How does an antibody grip a mostly helical surface where lysine and arginine sit alongside amides, tyrosines, leucines and acids? That is the problem posed by this site on the CRISPR-associated endonuclease Cas2 from Gammaproteobacteria: burying such a mixture takes water away from groups that need polar partners.

The target sequence: MDKPLWLISYDVSHPKRLRRIYQYCSQNGWPLQKSVFVFALNKAEKAQACQELIDLLDSDEDKLLCIPFNPTAGSFHLMPPTDLVIAHDDPRLARFVQ

The starting antibody Fv: VH: EVQLQESGAELMKPGASVKISCKATGYTSTAFAIEWIKQRPGHSLEWIGEIFPALGSIYYNEKVKGKVTFTADASSNTAYMQLSSLTSEDSAVYYCARNSYNDEYWGQGTTLTVSS VL: DIELTQSPATLSVTPGDSVSLSCRASQSVKSYLHWYQQKSHESPRLLIKYASRLQSGIPSRFSGSGSGTDFTLSINSVETEDFGVYFCQQDNDYPDTFGGGTKLDIK

Here is the predicted structure of the unmutated complex.
């Protein structure tokens, strides 16, 4: 069974925390744009990833968003940094559900 | 496995400039910092600074400000450190290191000797 | 800058002894404290990352502990290949800094 996809986005101002969370997300997920990543995680893996992300952040200064990533036919990505088009019927999008 | 190859040993005159290279092979991830570390004989390690190409950031140790310049060439997977206005205090082994979240790889070191 | 103070400066032991090396930071570095081994004429080798995470290929006789300002590298039953200099390093904030090192010598 394919793992659920999650969109994770962060807003981090401190240089060292930004470096560390970027490295974590790049190693464990797929970049959509700066500070926005897709992860494929089952329930246990999501709990572990969320805890790691929380530990990397400052609760007073930083923001983290984690929501299901289920693009539909109406989804789009304006001016993407790559040629990626976010739509559920796009073959390139299927790579995010492996 | 990632391997870092630095440019060869350098013998330089005071006042000259030198550019040390650090080429990575066997690695496909792009989310890494390239750090530069100095070690004079009989001394500890000294962090010179880092370049993080994916974030477009460069940080220098204040102690070497104006002395060093970092650049990177993504197409050749090579980072560079230029040292200017060389003095005998610049004689040292210079290491490059690449790190990701969990891993770190070091070059073999470049020995720089500055003498008249 | 965050200053790291390592003690002792030199430690002489017999193979089979167990040792602990100290690293103290001038302010909290949380868990962003790393341990390296350096042998003569070689690059430093990362042993422990994030205070206690043993790196792949490093023998289990090495372990790290601590958080905040006080950190310890422990070696159970020192072997002859363990002799060299050990450095701690922090990267909690810029600039990164290294301790002065602890030389582990054979008695």
């Amino acid at each position: 069974m394919d793992k659920p996809l999650w969109l994770i986005s962060y807003d981090v101002s401190h240089p060292k925390r930004l470096r560390r969370i970027y490295q974590y997300c790049s190693q464990n997920g797929w970049p959509l744009q700066k500070s926005v990543f897709v992860f494929a995680l089952n329930k246990a893996e999501k709990a572990q990833a969320c805890q790691e992300l929380i530990d990397l952040l400052d609760s007073d200064e930083d923001k983290l968003l984690c929501i299901p990533f289920n693009p539909t036919a109406g989804s789009f990505h304006l001016m993407p940094p790559t040629d990626l088009v976010i739509a559920h019927d796009d073959p390139r999008l299927a790579r995010f559900v492996q | 496995e990632v391997q870092l190859q630095e440019s060869g040993a350098e013998l330089m005159k005071p006042g000259a400039s030198v550019k040390i290279s650090c080429k990575a092979t066997g690695y496909t991830s792009t989310a890494f910092a390239i750090e530069w570390i100095k070690q004079r004989p009989g001394h500890s390690l000294e962090w010179i600074g880092e370049i993080f190409p994916a974030l477009g950031s460069i940080y220098y140790n204040e102690k070497v400000k104006g002395k060093v310049t970092f650049t990177a060439d993504a197409s050749s997977n090579t980072a560079y450190m230029q040292l200017s206005s060389l003095t005998s205090e610049d004689s040292a082994v210079y290491y490059c290191a690449r790190n990701s979240y969990n891993d770190e790889y070091w070059g073999q070191g470049t020995t720089l000797t500055v003498s008249s | 800058d965050i200053e790291l103070t390592q003690s002792p400066a030199t430690l002489s032991v017999t193979p089979g002894d167990s040792v602990s090396l100290s690293c103290r930071a001038s302010q909290s570095v949380k868990s962003y404290l790393h341990w390296y081994q350096q042998k003569s004429h070689e690059s430093p080798r990362l042993l422990i990352k994030y205070a206690s995470r043993l790196q792949s290929g490093i023998p289990s006789r090495f372990s790290g502990s601590g958080s905040g300002t006080d950190f310890t590298l422990s070696i159970n039953s020192v072997e002859t290949e363990d002799f060299g200099v050990y450095f701690c390093q922090q990267d909690n904030d810029y600039p990164d800094t290294f301790g002065g090192g602890t030389k582990l010598d054979i008695k």

None of these binders has been made or assayed; all structures and binding effects are predictions. Numbering is sequential along each chain rather than by an antibody scheme. Binder residues are marked VH or VL, and unmarked residues belong to Cas2. Each variant is compared with the parent sequence, meaning the best design so far.

What follows from VH Asn99Lys, VH Ser100Asn and VL Tyr32Phe? VH Asn99 hydrogen-bonds to Arg19 and Gln23, VH Ser100 grazes Gln23 and Gln27, and VL Tyr32 rests against Arg20.

Prediction: The variant scores above the start and becomes the parent sequence. VH Lys99 keeps only a backbone hydrogen bond with Gln23, VH Asn100 stays peripheral, and VL Phe32 reaches Leu56 as well as Arg20. The added nonpolar contact may help, though no substitution is isolated.

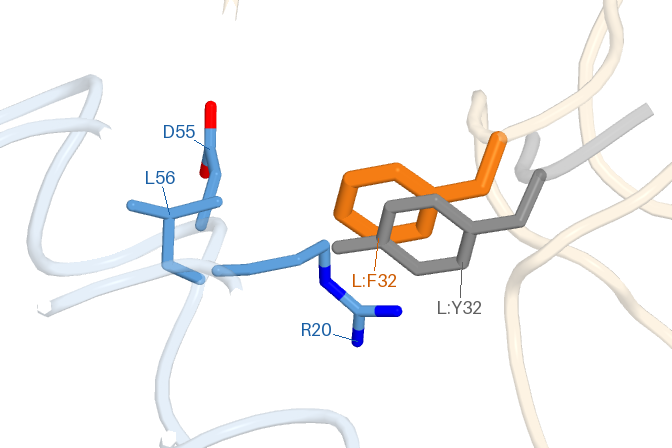
VL Tyr32Phe, with the old side chain gray, the new one orange, and target Arg20, Asp55 and Leu56 blue. Dashes in these pictures mark polar contacts in a single prediction; the text counts only contacts that most of the models share.

How do VH Phe52Ile, VL Asp91Gly and VL Asp93Glu fare? VH Phe52 spans Arg19, Tyr22 and Gln23. VL Asp91 contacts Lys16 and makes a backbone hydrogen bond with Arg20, while VL Asp93 hydrogen-bonds to His14.

Prediction: Predicted binding is much weaker. VH Ile52 reaches only Arg19, VL Gly91 keeps just the backbone bond, and VL Glu93 loses the bond to His14. A branched side chain probably cannot cover the helix as a flat ring does, but the VL losses may also matter.

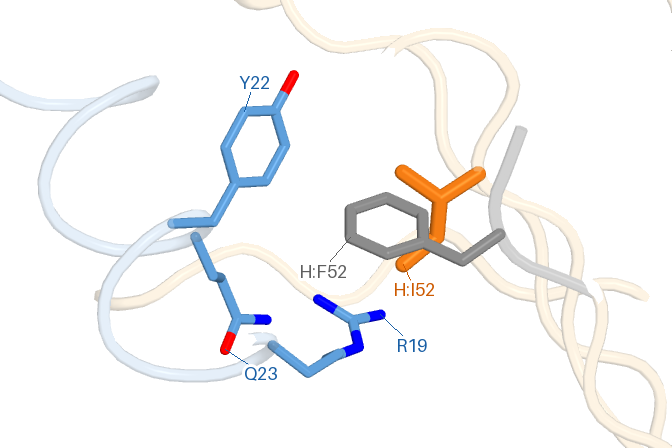
VH Phe52Ile with target Arg19, Tyr22 and Gln23.

What does VL Lys30Arg do, where the lysine has no lasting contact with Cas2?

Prediction: Predicted affinity is essentially unchanged, and the parent sequence stays. The arginine hydrogen-bonds to the backbone of Asp55 and Leu57, perhaps merely replacing bonds to water.

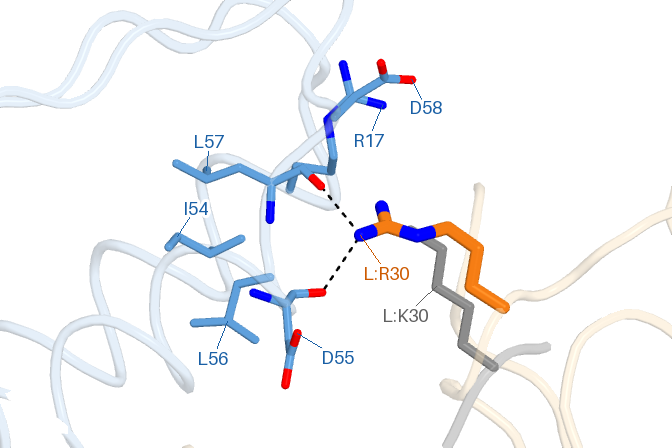
VL Lys30Arg with target Arg17 and Ile54 through Asp58.

What about VH Ala33Val, VH Phe52Leu, VH Asn102Ile and VL Asp93Glu? VH Ala33 touches Arg19, and VH Phe52 covers Arg19, Tyr22 and Gln23. VH Asn102 has a backbone hydrogen bond with Gln27, and VL Asp93 bonds to His14.

Prediction: This variant scores far below the parent sequence. VH Val33 only skims Arg19 and Gln23, VH Leu52 retains just Tyr22, VH Ile102 trades its bond for packing against Gln27, and VL Glu93 loses its hydrogen bond. Poorer packing around Arg19 is one plausible cause.

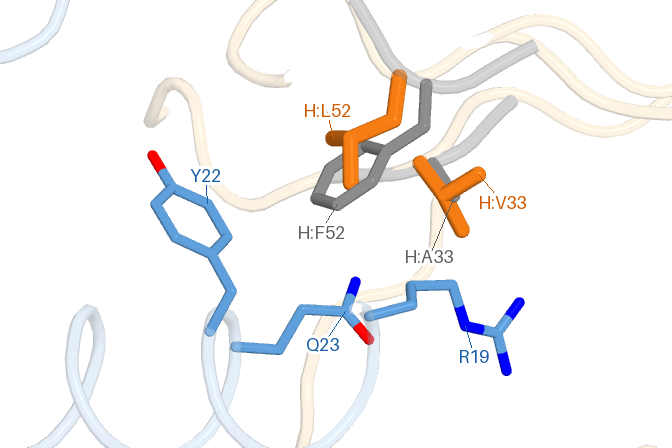
VH Phe52Leu and VH Ala33Val with target Arg19, Tyr22 and Gln23.

What is the effect of VH Asn100Asp, at a residue that brushes Gln23 and Gln27?

Prediction: The predicted effect is neutral, so asparagine stays. The aspartate grazes only Gln23, suggesting that its charge has little to act on.

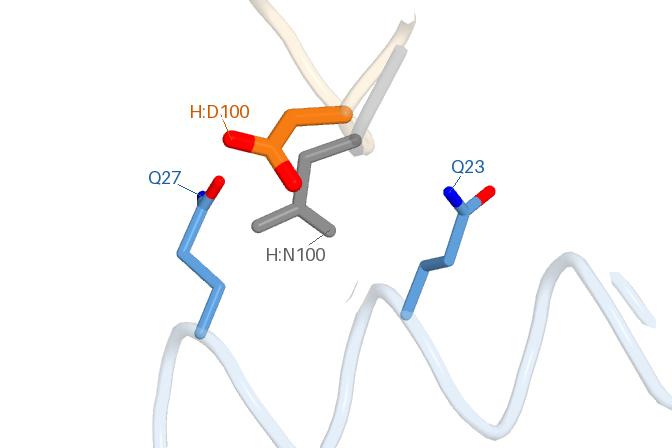
VH Asn100Asp with target Gln23 and Gln27.

How does VH Glu50Asp compare? The glutamate lies against Arg19 and forms a salt bridge with it.

Prediction: Predicted affinity decreases. Aspartate keeps the salt bridge but loses the packing, so glutamate's extra methylene seems to supply a fit that charge alone cannot.

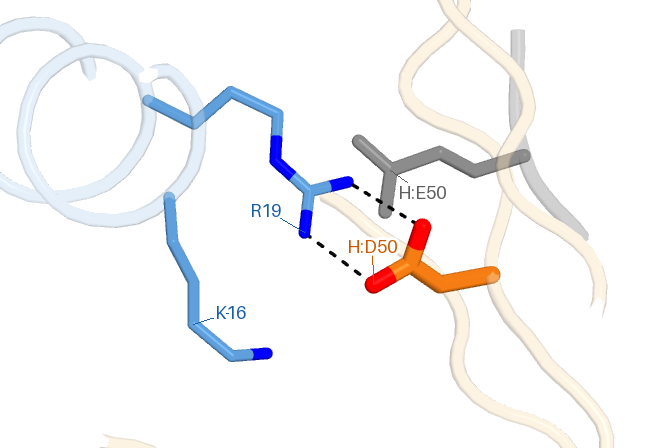
VH Glu50Asp with target Lys16 and Arg19.

What happens with VH Asn100Ser, VL Phe32His and VL Tyr94Ser? VH Asn100 brushes Gln23 and Gln27, VL Phe32 lies against Arg20 and Leu56, and VL Tyr94 covers Pro15 and Lys16.

Prediction: The predicted effect is strongly negative. VH Ser100 remains peripheral, while VL His32 and VL Ser94 lose their predecessors' packing and hardly reach Cas2. Those losses probably outweigh a new salt bridge between VL Arg53 and Asp55.

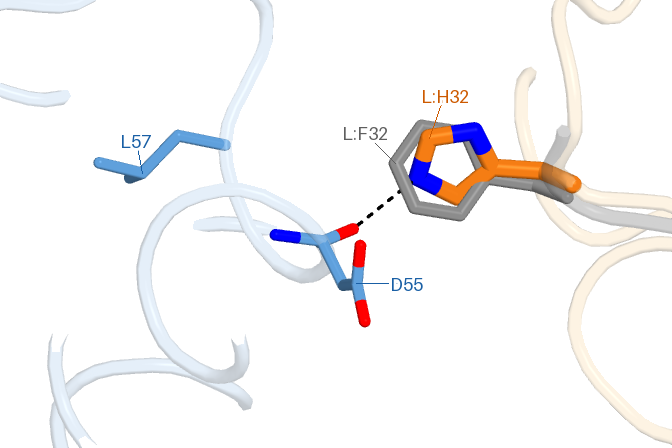
VL Phe32His with target Asp55 and Leu57, the old binder overlaid on the new pose.

What comes of VH Phe32Ser, where the ring makes glancing contact with Gln23?

Prediction: Predicted binding is stronger, and this becomes the parent sequence. Serine also just grazes Gln23. VH Ala31 regains contact with Tyr22 and VH Tyr101 its hydrogen bond to Glu52, but both also return in the neutral VH Asn100Asp variant, so the contacts do not explain the gain.

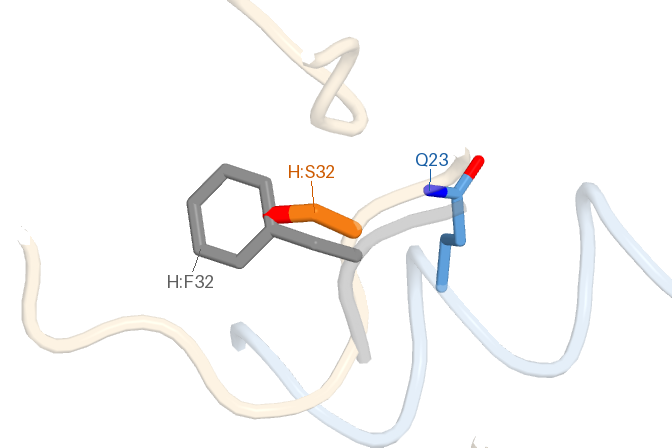
VH Phe32Ser with target Gln23.

How do VH Ser32Leu, VL Asp91Leu, VL Asp93His and VL Tyr94Phe act together? VH Ser32 grazes Gln23, VL Asp91 has its backbone bond with Arg20, VL Asp93 bonds to His14, and VL Tyr94 covers Pro15 and Lys16.

Prediction: Predicted affinity decreases sharply, and the pose shifts. VH Leu32 and VL Leu91 add packing against Gln23 and Arg20 respectively, but VL His93 leaves His14 and VL Phe94 loses Pro15. The added nonpolar bulk apparently cannot make up for a looser hold on that end of the site.

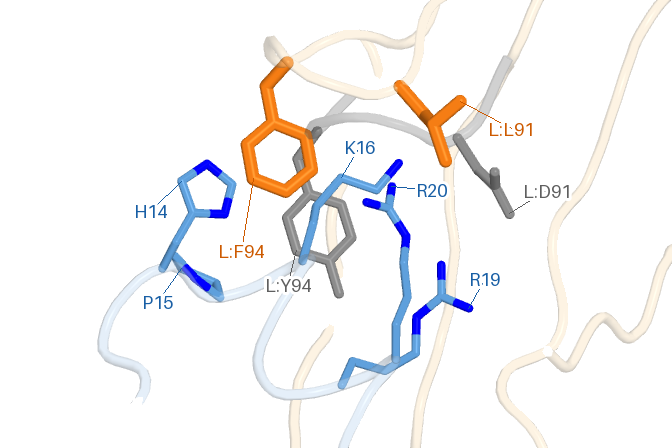
VL Tyr94Phe and VL Asp91Leu with target His14, Pro15, Lys16, Arg19 and Arg20.

What of VH Tyr101Arg, VL Lys30His and VL Tyr94Ser? VH Tyr101 sits among Gln23, Tyr24, Glu52 and Leu56, hydrogen-bonding to Glu52. VL Lys30 skims Asp55 and Leu57, and VL Tyr94 covers Pro15 and Lys16.

Prediction: The variant scores far below the parent sequence and docks differently. VH Arg101 contacts Ile54 and pairs with Asp55, while neither new VL residue keeps steady contact. Removing both tyrosines likely takes away anchors that set the pose.

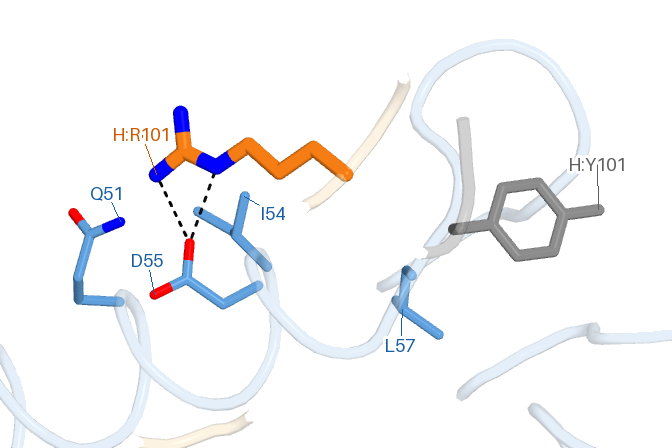
VH Tyr101Arg with target Gln51, Ile54, Asp55 and Leu57, the old binder overlaid on the new pose.

What results from VH Thr28Ile, VH Asn102Tyr, VH Glu104Asp and VL Asn92Asp? VH Thr28 and VH Glu104 have no stable target contact, VH Asn102 now only brushes Gln27, and VL Asn92 grazes His14, Lys16 and Arg20.

Prediction: Predicted affinity increases, and all four substitutions enter the parent sequence. VH Tyr102 lies against Gln27 and Asn28 and hydrogen-bonds to the latter. VL Asp92 forms a salt bridge and a backbone hydrogen bond with Arg20. The added ring and charge pair are the likely contributors, since the other two residues still make no steady contact.

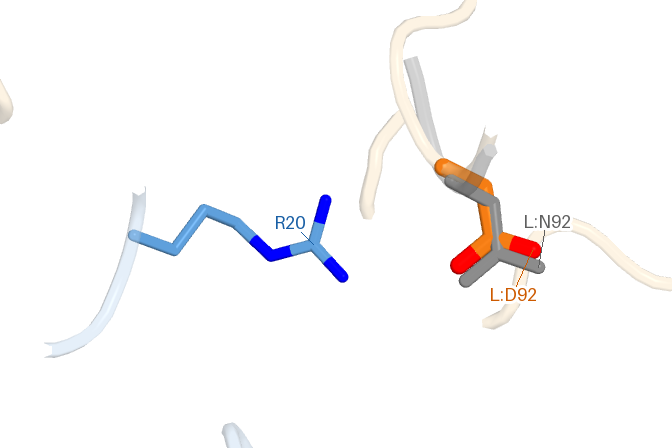
VL Asn92Asp with target Arg20.

How about VH Ser29Phe, VH Ala31Val, VH Tyr101His and VL Asp93Val? VH Ser29 brushes Gln27, VH Ala31 holds Gln23 by packing and a backbone bond, VH Tyr101 spans Gln23, Tyr24, Gln27, Glu52 and Leu56, and VL Asp93 bonds to His14.

Prediction: Predicted binding is far weaker. VH Phe29 finds no partner, VH Val31 moves to Ser26, VH His101 keeps only packing with Tyr24 and Glu52, and VL Val93 loses the hydrogen bond. The smaller histidine ring may underfill the tyrosine's site, though it is one change among several.

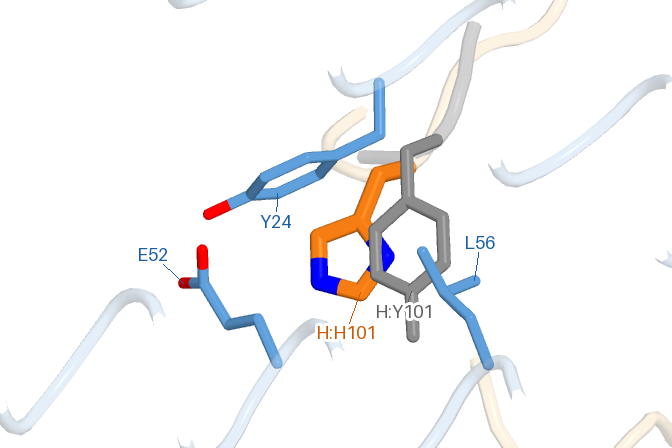
VH Tyr101His with target Tyr24, Glu52 and Leu56, the old binder overlaid on the new pose.

What do VH Tyr101Phe, VL Asp91Phe and VL Tyr94Arg bring? VH Tyr101 bonds to Glu52 from its place beside Tyr24 and Leu56, VL Asp91 contacts Lys16 and Arg20, and VL Tyr94 covers Pro15 and Lys16.

Prediction: The predicted effect is heavily negative, and the complex is too uncertain for new contacts to be read. Removing an acid and adding arginine beside a basic patch could be unfavorable, as could losing the VH Tyr101 hydroxyl.

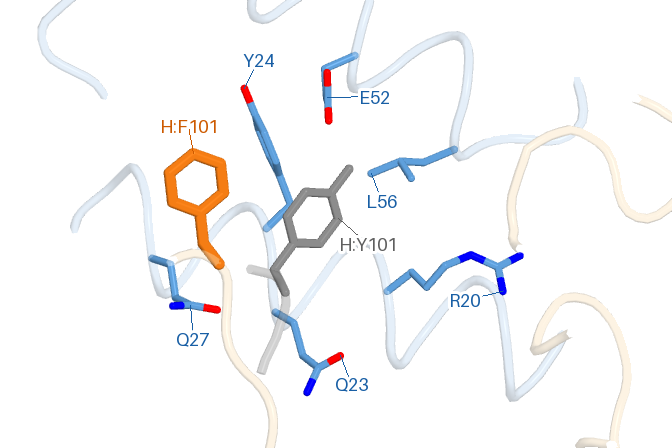
VH Tyr101Phe with target Arg20, Gln23, Tyr24, Gln27, Glu52 and Leu56, the variant overlaid on the earlier design's pose.

Where do VH Ser29Ile, VH Ser32Leu and VH Tyr102Trp lead? The serines lightly touch Gln27 and Gln23 respectively, while VH Tyr102 rests on Gln27 and Asn28 and bonds to Asn28.

Prediction: The variant scores below the parent sequence. VH Ile29 has no lasting contact, VH Leu32 presses against Gln23, and VH Trp102 meets Tyr24 and Asn28 without the hydrogen bond. That loss may contribute, along with VH Ala31 losing its hold on Gln23.

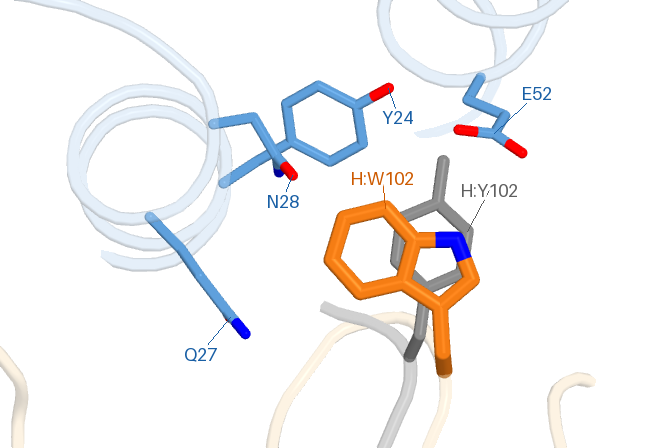
VH Tyr102Trp with target Tyr24, Gln27, Asn28 and Glu52, the old binder overlaid on the new pose.

What does VH Tyr59Phe do, where the ring lies against Pro15?

Prediction: It scores about level with the parent sequence and is not carried forward. Phenylalanine meets Pro15 too, suggesting that the hydroxyl is dispensable.

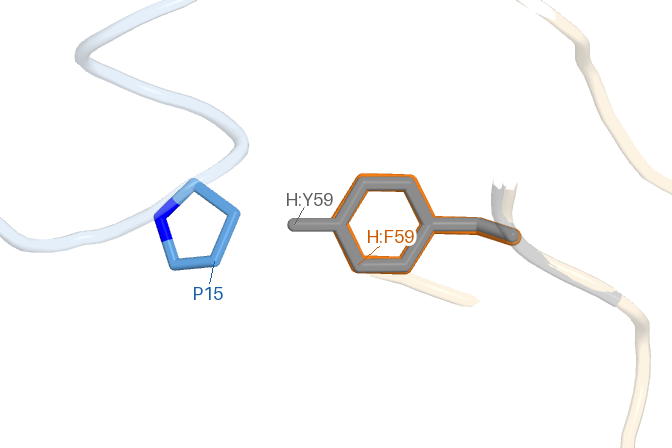
VH Tyr59Phe with target Pro15.

How does VH Tyr102Gln fare, replacing the residue that covers Gln27 and bonds to Asn28?

Prediction: Predicted binding is weaker. Glutamine only brushes Gln27 and loses Asn28. This lone substitution supports a contribution from the tyrosine, whose rigid ring probably holds a polar group in place better than a flexible chain can.

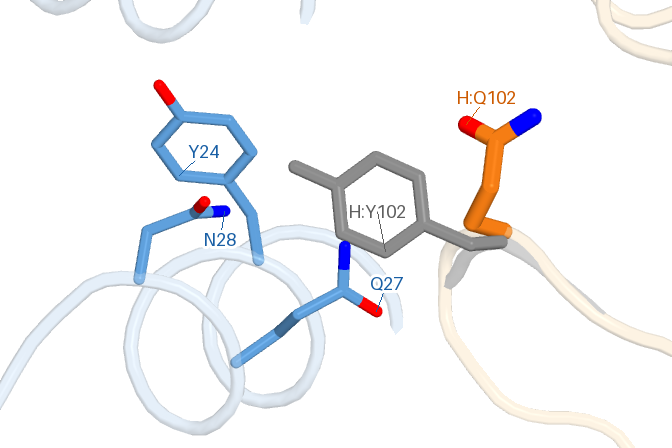
VH Tyr102Gln with target Tyr24, Gln27 and Asn28.

What happens with VH Ala31Tyr, VH Tyr59Lys and VL Asp92Tyr? VH Ala31 holds Gln23, VH Tyr59 rests on Pro15, and VL Asp92 pairs with Arg20.

Prediction: Predicted affinity decreases greatly. VH Tyr31 lies against Tyr22 and Ser26 instead, VH Lys59 loses Pro15, and VL Tyr92 gives up the bonds to Arg20. The salt bridge from VH Glu35 to Arg19 also disappears, so poorer pairing of both arginines may be part of the cost.

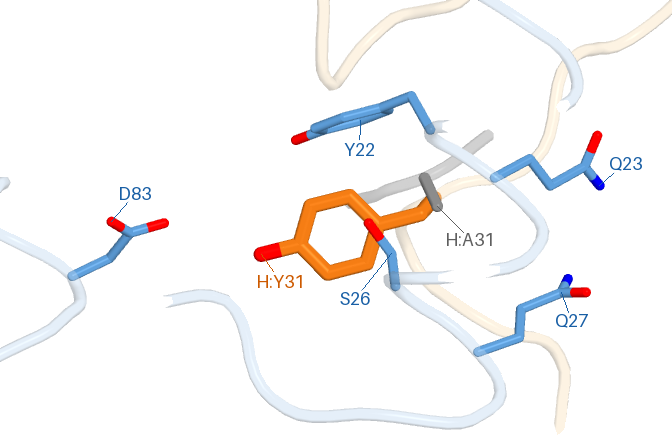
VH Ala31Tyr with target Tyr22, Gln23, Ser26, Gln27 and Asp83.

The best design overall carries VH Thr28Ile, VH Phe32Ser, VH Asn99Lys, VH Ser100Asn, VH Asn102Tyr, VH Glu104Asp, VL Tyr32Phe and VL Asn92Asp. It scores far above the start in predicted binding, and its interface is modelled with confidence.

Its sequence: VH: EVQLQESGAELMKPGASVKISCKATGYISTASAIEWIKQRPGHSLEWIGEIFPALGSIYYNEKVKGKVTFTADASSNTAYMQLSSLTSEDSAVYYCARKNYYDDYWGQGTTLTVSS VL: DIELTQSPATLSVTPGDSVSLSCRASQSVKSFLHWYQQKSHESPRLLIKYASRLQSGIPSRFSGSGSGTDFTLSINSVETEDFGVYFCQQDDDYPDTFGGGTKLDIK

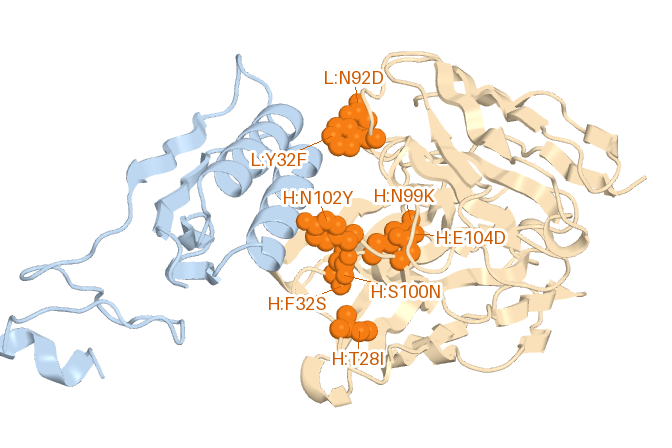
The whole final complex, with Cas2 pale blue, the binder pale orange, and side chains that differ from the start as orange spheres.

What, then, does this target want from a binder?

The predictions favor acids facing its basic residues: VH Glu35 and VH Glu50 at Arg19, VL Asp92 at Arg20 and VL Asp96 at Lys16, with VL Asp93 bonding to His14. Reach counts too, since glutamate is preferred to aspartate at VH 50.

They also favor aromatic rings along the helices: VH Phe52 over Arg19, Tyr22 and Gln23, VH Tyr101 among Tyr24, Glu52 and Leu56, VH Tyr102 at Gln27 and Asn28, VL Phe32 at Arg20 and Leu56, and VL Tyr94 at Pro15 and Lys16. Serine is preferred to phenylalanine at VH 32. There is room for either tyrosine or phenylalanine at VH 59, asparagine or aspartate at VH 100, and lysine or arginine at VL 30.

The changes to avoid are trading those rings for smaller, aliphatic or charged side chains, and swapping the VL acids for nonpolar ones. Most of that evidence comes from combined substitutions, so it supports the overall pattern more firmly than any single position.